Interviewer: What chemical problem does this site pose?

Designer: The target is a type III secretion system chaperone from Gammaproteobacteria, and the site mixes hydrophobic and polar side chains across strands and loops. A binder has to cover the greasy parts without burying polar groups unpartnered. Every structure and binding outcome here is computed, not measured.

Interviewer: The target sequence is: MFRILQRNPKERYILKVSSHYFSFLLSTIGGYDRMSYKQNVEENLQHFAESIGLGELSLNEHDACGLCFDDTLIVNMEYLEEDEALVFVSSVKPMDAHDDAKTSLYEKLLSLNLQHHSMQGAFNALNHDKSEVLLIRSMLASSDYGNFESTLEKFVNTLEWVISEVDNTESDGTAAPKESGPKTPPTAPGGPGDMGMMV

The starting design, a 75-residue minibinder, is: MRSMEEYVKEIEEIVKTYDPEEATEKIIEAYKEFKSQNPSAEELFKLRQIIFKILMRNPNFKEQAAYVWLFLIRL

Structure prediction before any mutation:
Amino acid sequence: MFRILQRNPKERYILKVSSHYFSFLLSTIGGYDRMSYKQNVEENLQHFAESIGLGELSLNEHDACGLCFDDTLIVNMEYLEEDEALVFVSSVKPMDAHDDAKTSLYEKLLSLNLQHHSMQGAFNALNHDKSEVLLIRSMLASSDYGNFESTLEKFVNTLEWVISEVDNTESDGTAAPKESGPKTPPTAPGGPGDMGMMV
Amino acid sequence: MRSMEEYVKEIEEIVKTYDPEEATEKIIEAYKEFKSQNPSAEELFKLRQIIFKILMRNPNFKEQAAYVWLFLIRL
């Protein structure tokens, strides 16, 4: 992919054949793109909101958007302009500062991260002060709606599965996240704020 | 020391009293004060979830909910 070509004499044949290719590059640099990646994210969010009967769903002035599934599962999204990415972030569980169970939990989380089929592109991490386990997934901001909807569904399913795995040390580990989707319509920013219990 | 319930009441009053920009700043400062009391991680988690719900159910503040949550989790 040659988004910006270095002036290289060895590439004269490519430049000559690709006159329309240079027009495309100039359009990208000059902002001739018909749809920005941020606008694509906004359209996917609105499409999703319409498909499940939520009023409007959009990024705020800080490029963030939030959903709540089953009155308990907060899923926050952040558009990262510099990375051209949409990032999903949710809490898996709080972590106490006590160290007795902490090492075992870290080992469990690292082991889960290796289970690519079950994690479906998400990964576990600690927040800055190690007080919380987060589930994180990144995707391209340019993704079409089908990929967006599929990624969100997988993220919610993985979140439920990881919470269960972390809360149940006797799980046999044979249950993969199910592709069930949201159990109840999520609550959008800007819609009625009737939320179930978070605890 | 102030209880989580006292912080929740304060935050509910903040969203009734201030515009979204000023309210956001005051909510963050209230959360920082609660955190400085060395509460459990469970209590911090619960307060963040409650803050998210308060913001989501207020028409003037729904757009701030994700940003505030992300800001607080990164402190």

How do they meet?

Designer: Mainly through the binder's third and fourth helices. Its F45, F52, A66, W69 and L70 lie against the target's strands, while its K35, R48 and R74 form salt bridges with the target's D129, E132 and E78. Each variant is compared with the reference, the best design so far.

Interviewer: Do the substitutions K46R and F52W together favour binding or disfavour it?

Designer: They favour it in the prediction, and this becomes the reference. Both are in helix 3, where position 46 makes no lasting target contact either way. F52 touches the target's G66 and I74; tryptophan also reaches L67 and C68 and hydrogen-bonds to N76. Its larger ring and NH donor plausibly help, but neither substitution is tested alone.

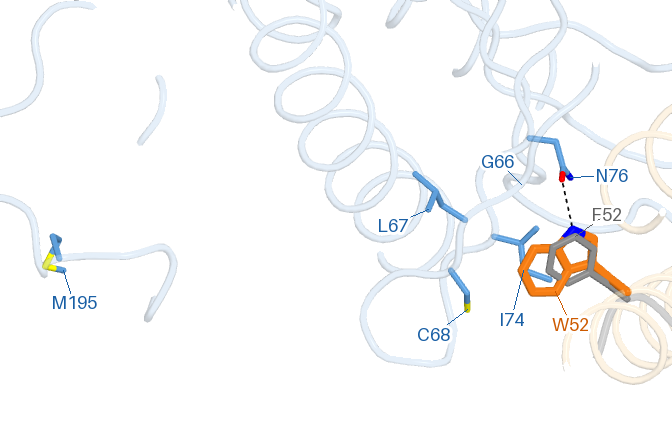
F52W beside the target's G66, L67, C68, I74 and N76, with the old side chain gray, the new one orange and target residues blue. Only one of the repeated predictions is pictured each time, with dashes for its possible hydrogen bonds; only those that persist from model to model count as bonds in the text.

Interviewer: Is the L70M version a better binder than the reference?

Designer: No, it is predicted to be far poorer. In helix 4, L70 rests against the target's N76, E78 and V89. With methionine, no reliable binding arrangement emerges. The spot may need leucine's branched shape more than hydrophobicity alone.

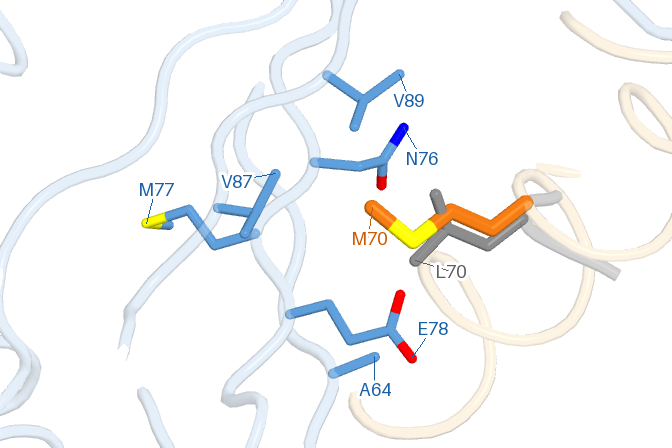
L70M with the target's N76, E78 and V89.

Interviewer: Should I prioritize Q49M?

Designer: No, predicted binding falls sharply. Q49, in helix 3, only grazes the target's T72 and I74. Methionine settles against I74, and the binder's K53 gains contact with target M198. However, the binder's W52 and Q64 lose their hydrogen bonds to N76 and E61, and its A66 leaves N76. The local gain seems to unsettle the wider interface.

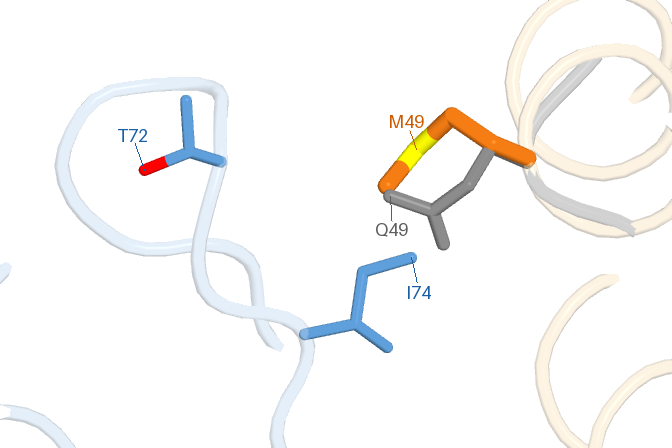
Q49M near the target's T72 and I74, with the old binder laid onto the new pose.

Interviewer: Does I73L help or hurt?

Designer: Neither, the prediction suggests, so isoleucine stays. In helix 4, I73 touches the target's N127, E132 and L134, with a backbone hydrogen bond to N127. Leucine still touches N127 and L134 but loses the rest, and the binder's A41 leaves target P94. Those contacts appear dispensable.

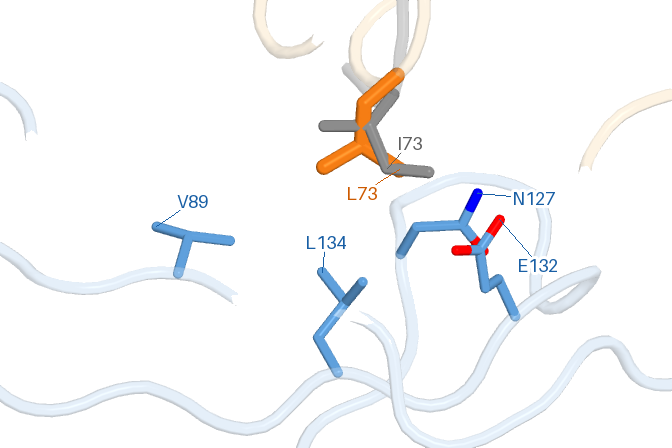
I73L with the target's N127, E132 and L134.

Interviewer: Is the E42G variant a better binder?

Designer: No, they are on par in the model, and E42 stays. This helix 3 glutamate leans on the target's P94, whereas glycine makes a backbone hydrogen bond to D96. The exchange may simply balance out.

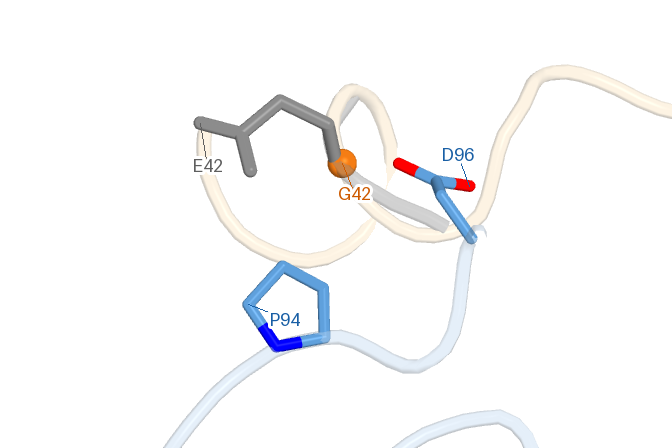
E42G near the target's P94 and D96.

Interviewer: Is L70A one to prioritize?

Designer: No, expected binding drops steeply, and the binder has no dependable placement. Alanine is probably too short to fill leucine's space against the target's N76, E78 and V89.

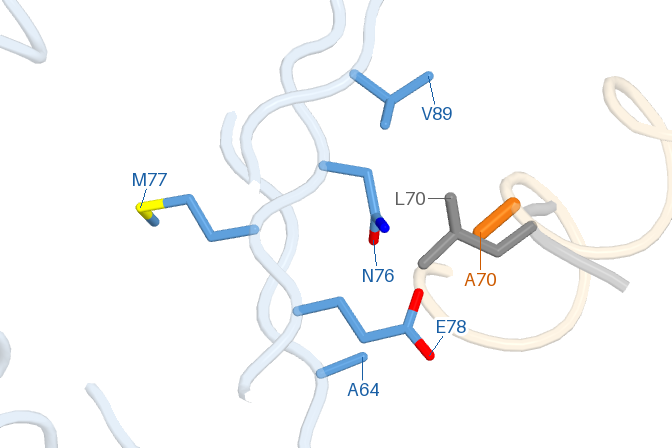
L70A with the target's N76, E78 and V89.

Interviewer: Do A41R and E42Y together favour binding?

Designer: They strongly disfavour it, as modelled. In helix 3, A41 nestles against the target's P94, M95, D96 and S131, with a backbone hydrogen bond to D96. Arginine keeps only M95 and S131, while tyrosine touches P94 as glutamate does. Added bulk may crowd this loop, though I cannot separate the two substitutions.

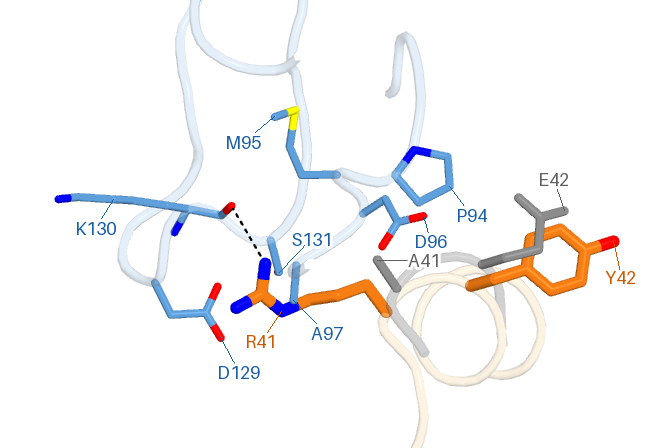
A41R and E42Y with the target's P94, M95, D96 and S131.

Interviewer: Does A66T make a better binder than the reference?

Designer: No, a much poorer one by prediction. The helix 4 alanine sits against the target's A64, C65 and N76, and threonine leaves the complex without a credible pose. There may be room for little more than a methyl group, and threonine also suits helices less well.

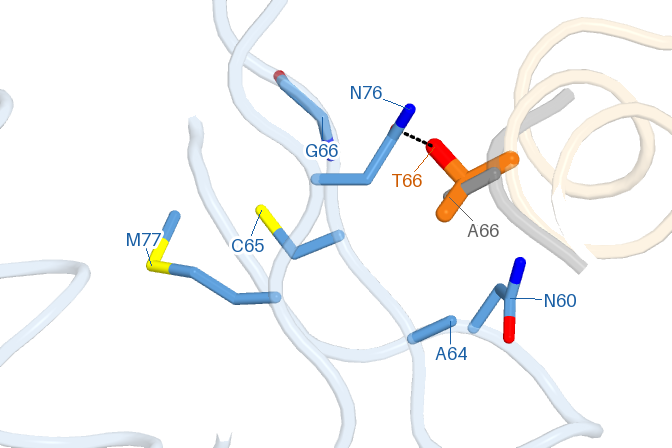
A66T with the target's A64, C65 and N76.

Interviewer: Should I put Q49Y with A66M high on my list?

Designer: No, computed binding falls a long way, with no trustworthy pose. Binder position 49, near the target's T72 and I74, gains a ring, and position 66, against A64, C65 and N76, gains a long chain. Crowding at 66 would fit the threonine result, but either substitution could be responsible.

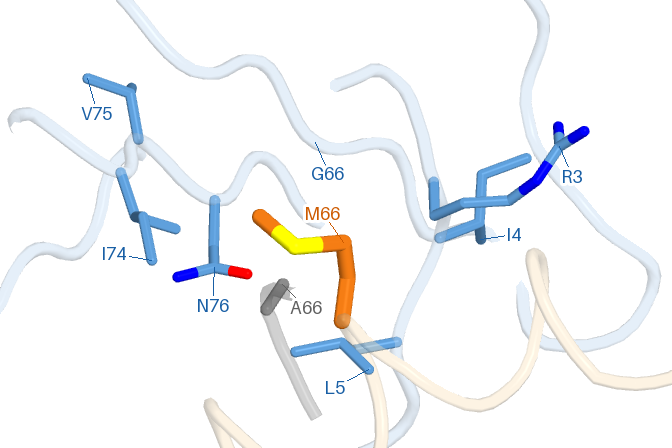
A66M with the target's G66, I74, V75 and N76.

Interviewer: What about F45K with L70V, favourable or unfavourable?

Designer: Very unfavourable in the prediction. F45, in helix 3, covers the target's S91 and P94, and L70 meets N76, E78 and V89. With a charge replacing the ring and a shorter branch replacing leucine, the model cannot place the binder convincingly. The pair doesn't show which matters more.

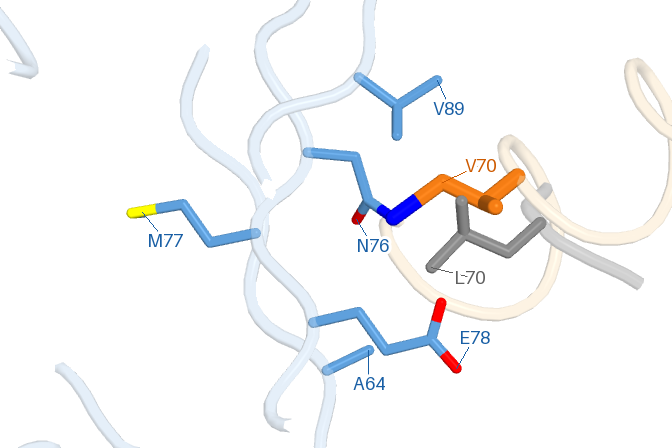
L70V with the target's N76, E78 and V89.

Interviewer: Is a binder with R48Y and K53V better than the reference?

Designer: No, it is expected to be far poorer. In helix 3, R48 forms a salt bridge with the target's E132, and K53 hydrogen-bonds to the backbone of D71. The variant has no reliable pose. Losing positive charges beside acidic residues may hurt, but the blame cannot be divided.

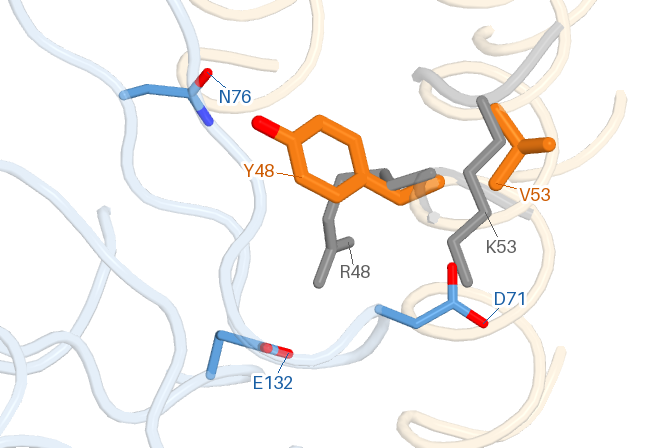
R48Y and K53V near the target's D71 and E132, with the variant laid onto the earlier design's pose.

Interviewer: Should I prioritize W52F with E63K?

Designer: There is no particular reason to; predicted binding is about unchanged, so the reference stands. Phenylalanine keeps the target's G66, L67 and I74 but gives up C68 and the N76 hydrogen bond. In helix 4, K63 retains the backbone hydrogen bond to target N60 and adds a bond to S58. These may offset each other, or tryptophan's extra contacts may matter little.

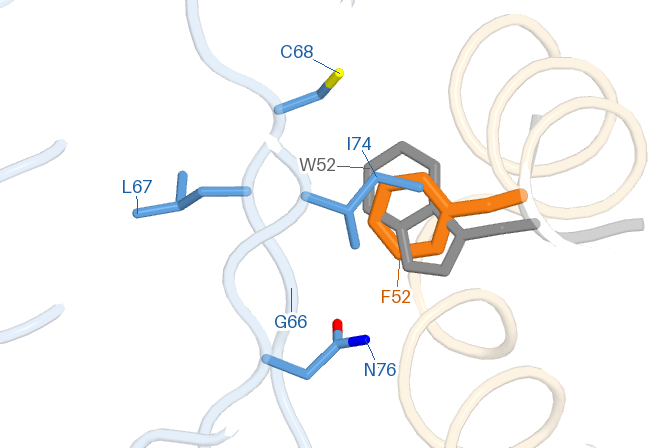
W52F with the target's G66, L67, C68, I74 and N76.

Interviewer: Does F45S favour binding or disfavour it?

Designer: It favours it, as computed, and becomes the reference. Serine gives up phenylalanine's contact with the target's S91, keeps P94 and hydrogen-bonds to E132. A small hydroxyl seems to suit that carboxylate's surroundings better than a greasy ring does.

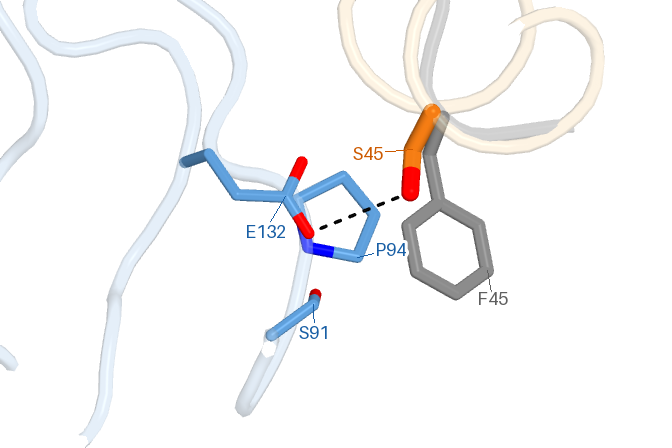
F45S with the target's S91, P94 and E132, the old binder laid onto the new pose.

Interviewer: Is the E63N version a better binder?

Designer: No, the two are predicted to be on par, so E63 stays. Both residues make the backbone hydrogen bond to the target's N60, which may explain why the side chain matters little. The binder's W69 loses contact with target S90 at no apparent cost.

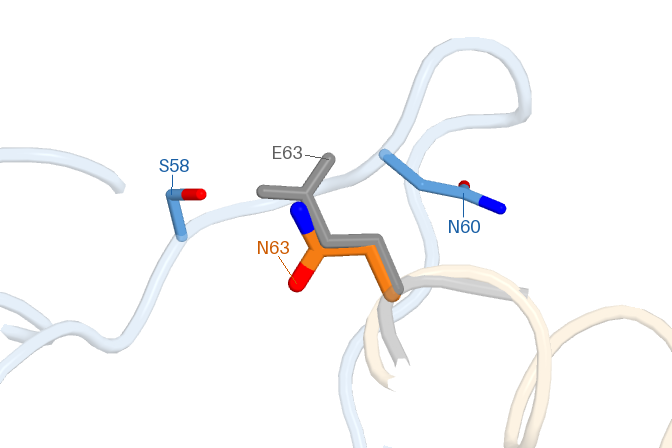
E63N near the target's S58 and N60.

Interviewer: Does S45K deserve priority?

Designer: No, modelled binding falls greatly. Lysine still touches the target's P94, but hydrogen-bonds to S91 instead of E132. Although its charge looks right for a glutamate, it forms no salt bridge, perhaps because it is too long for this spot.

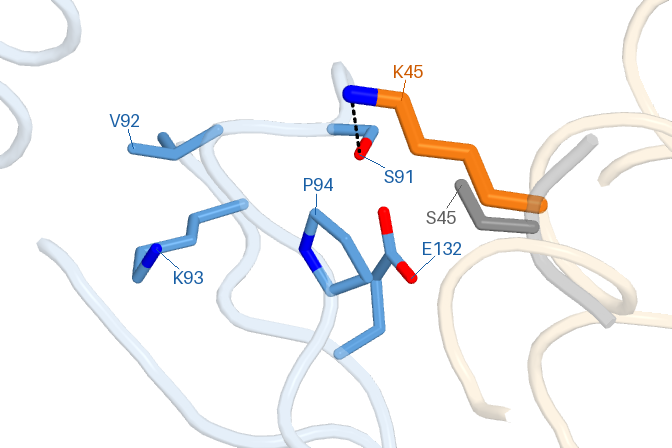
S45K with the target's S91, P94 and E132.

Interviewer: Is K53F favourable or unfavourable?

Designer: Favourable in the prediction, so it becomes the reference. K53 now only brushes the target's D71, I74 and M198. Phenylalanine lies against C68, I74 and P182, probably extending the hydrophobic patch beside the binder's W52. That apparently outweighs losing the backbone hydrogen bond between binder A41 and target D96.

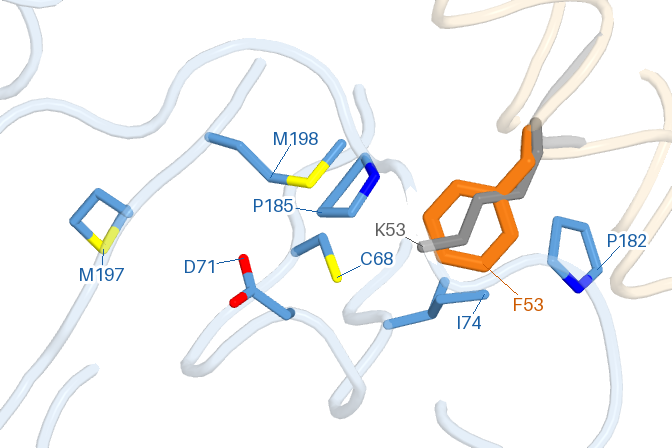
K53F with the target's C68, D71, I74 and P182.

Interviewer: Which design is best overall?

Designer: The one carrying F45S, K46R, F52W and K53F, predicted to bind far better than the start, with a confidently modelled interface.

Its sequence is: MRSMEEYVKEIEEIVKTYDPEEATEKIIEAYKEFKSQNPSAEELSRLRQIIWFILMRNPNFKEQAAYVWLFLIRL

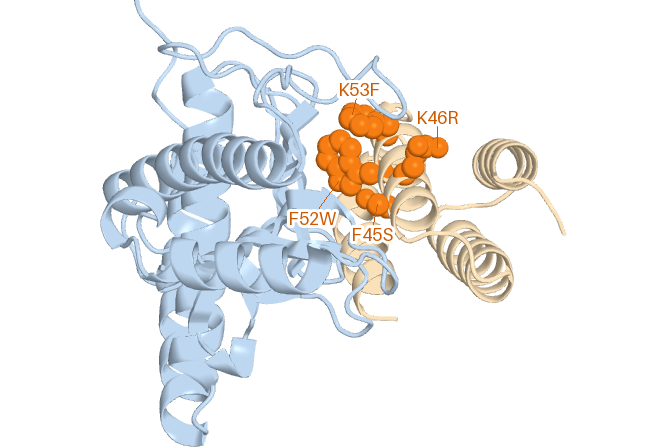
The final complex, with the target pale blue, the binder pale orange and side chains that differ from the start as orange spheres.

Interviewer: So what does this target want from a binder?

Designer: On helix 3, the predictions favour aromatic rings at 52 and 53 over the target's C68 and I74, and a small hydrogen-bonding residue at 45 beside E132. On helix 4, they favour alanine at 66 and leucine at 70 against the strands. The binder's W69 and the salt bridges from its K35, R48 and R74 persist, though none is tested alone. Binder positions 42, 63 and 73 tolerate some change.

The predictions argue against enlarging 66, replacing L70, or putting methionine at 49 or lysine at 45. They also disfavour added bulk at 41 and 42 together, and the pairing of R48Y with K53V.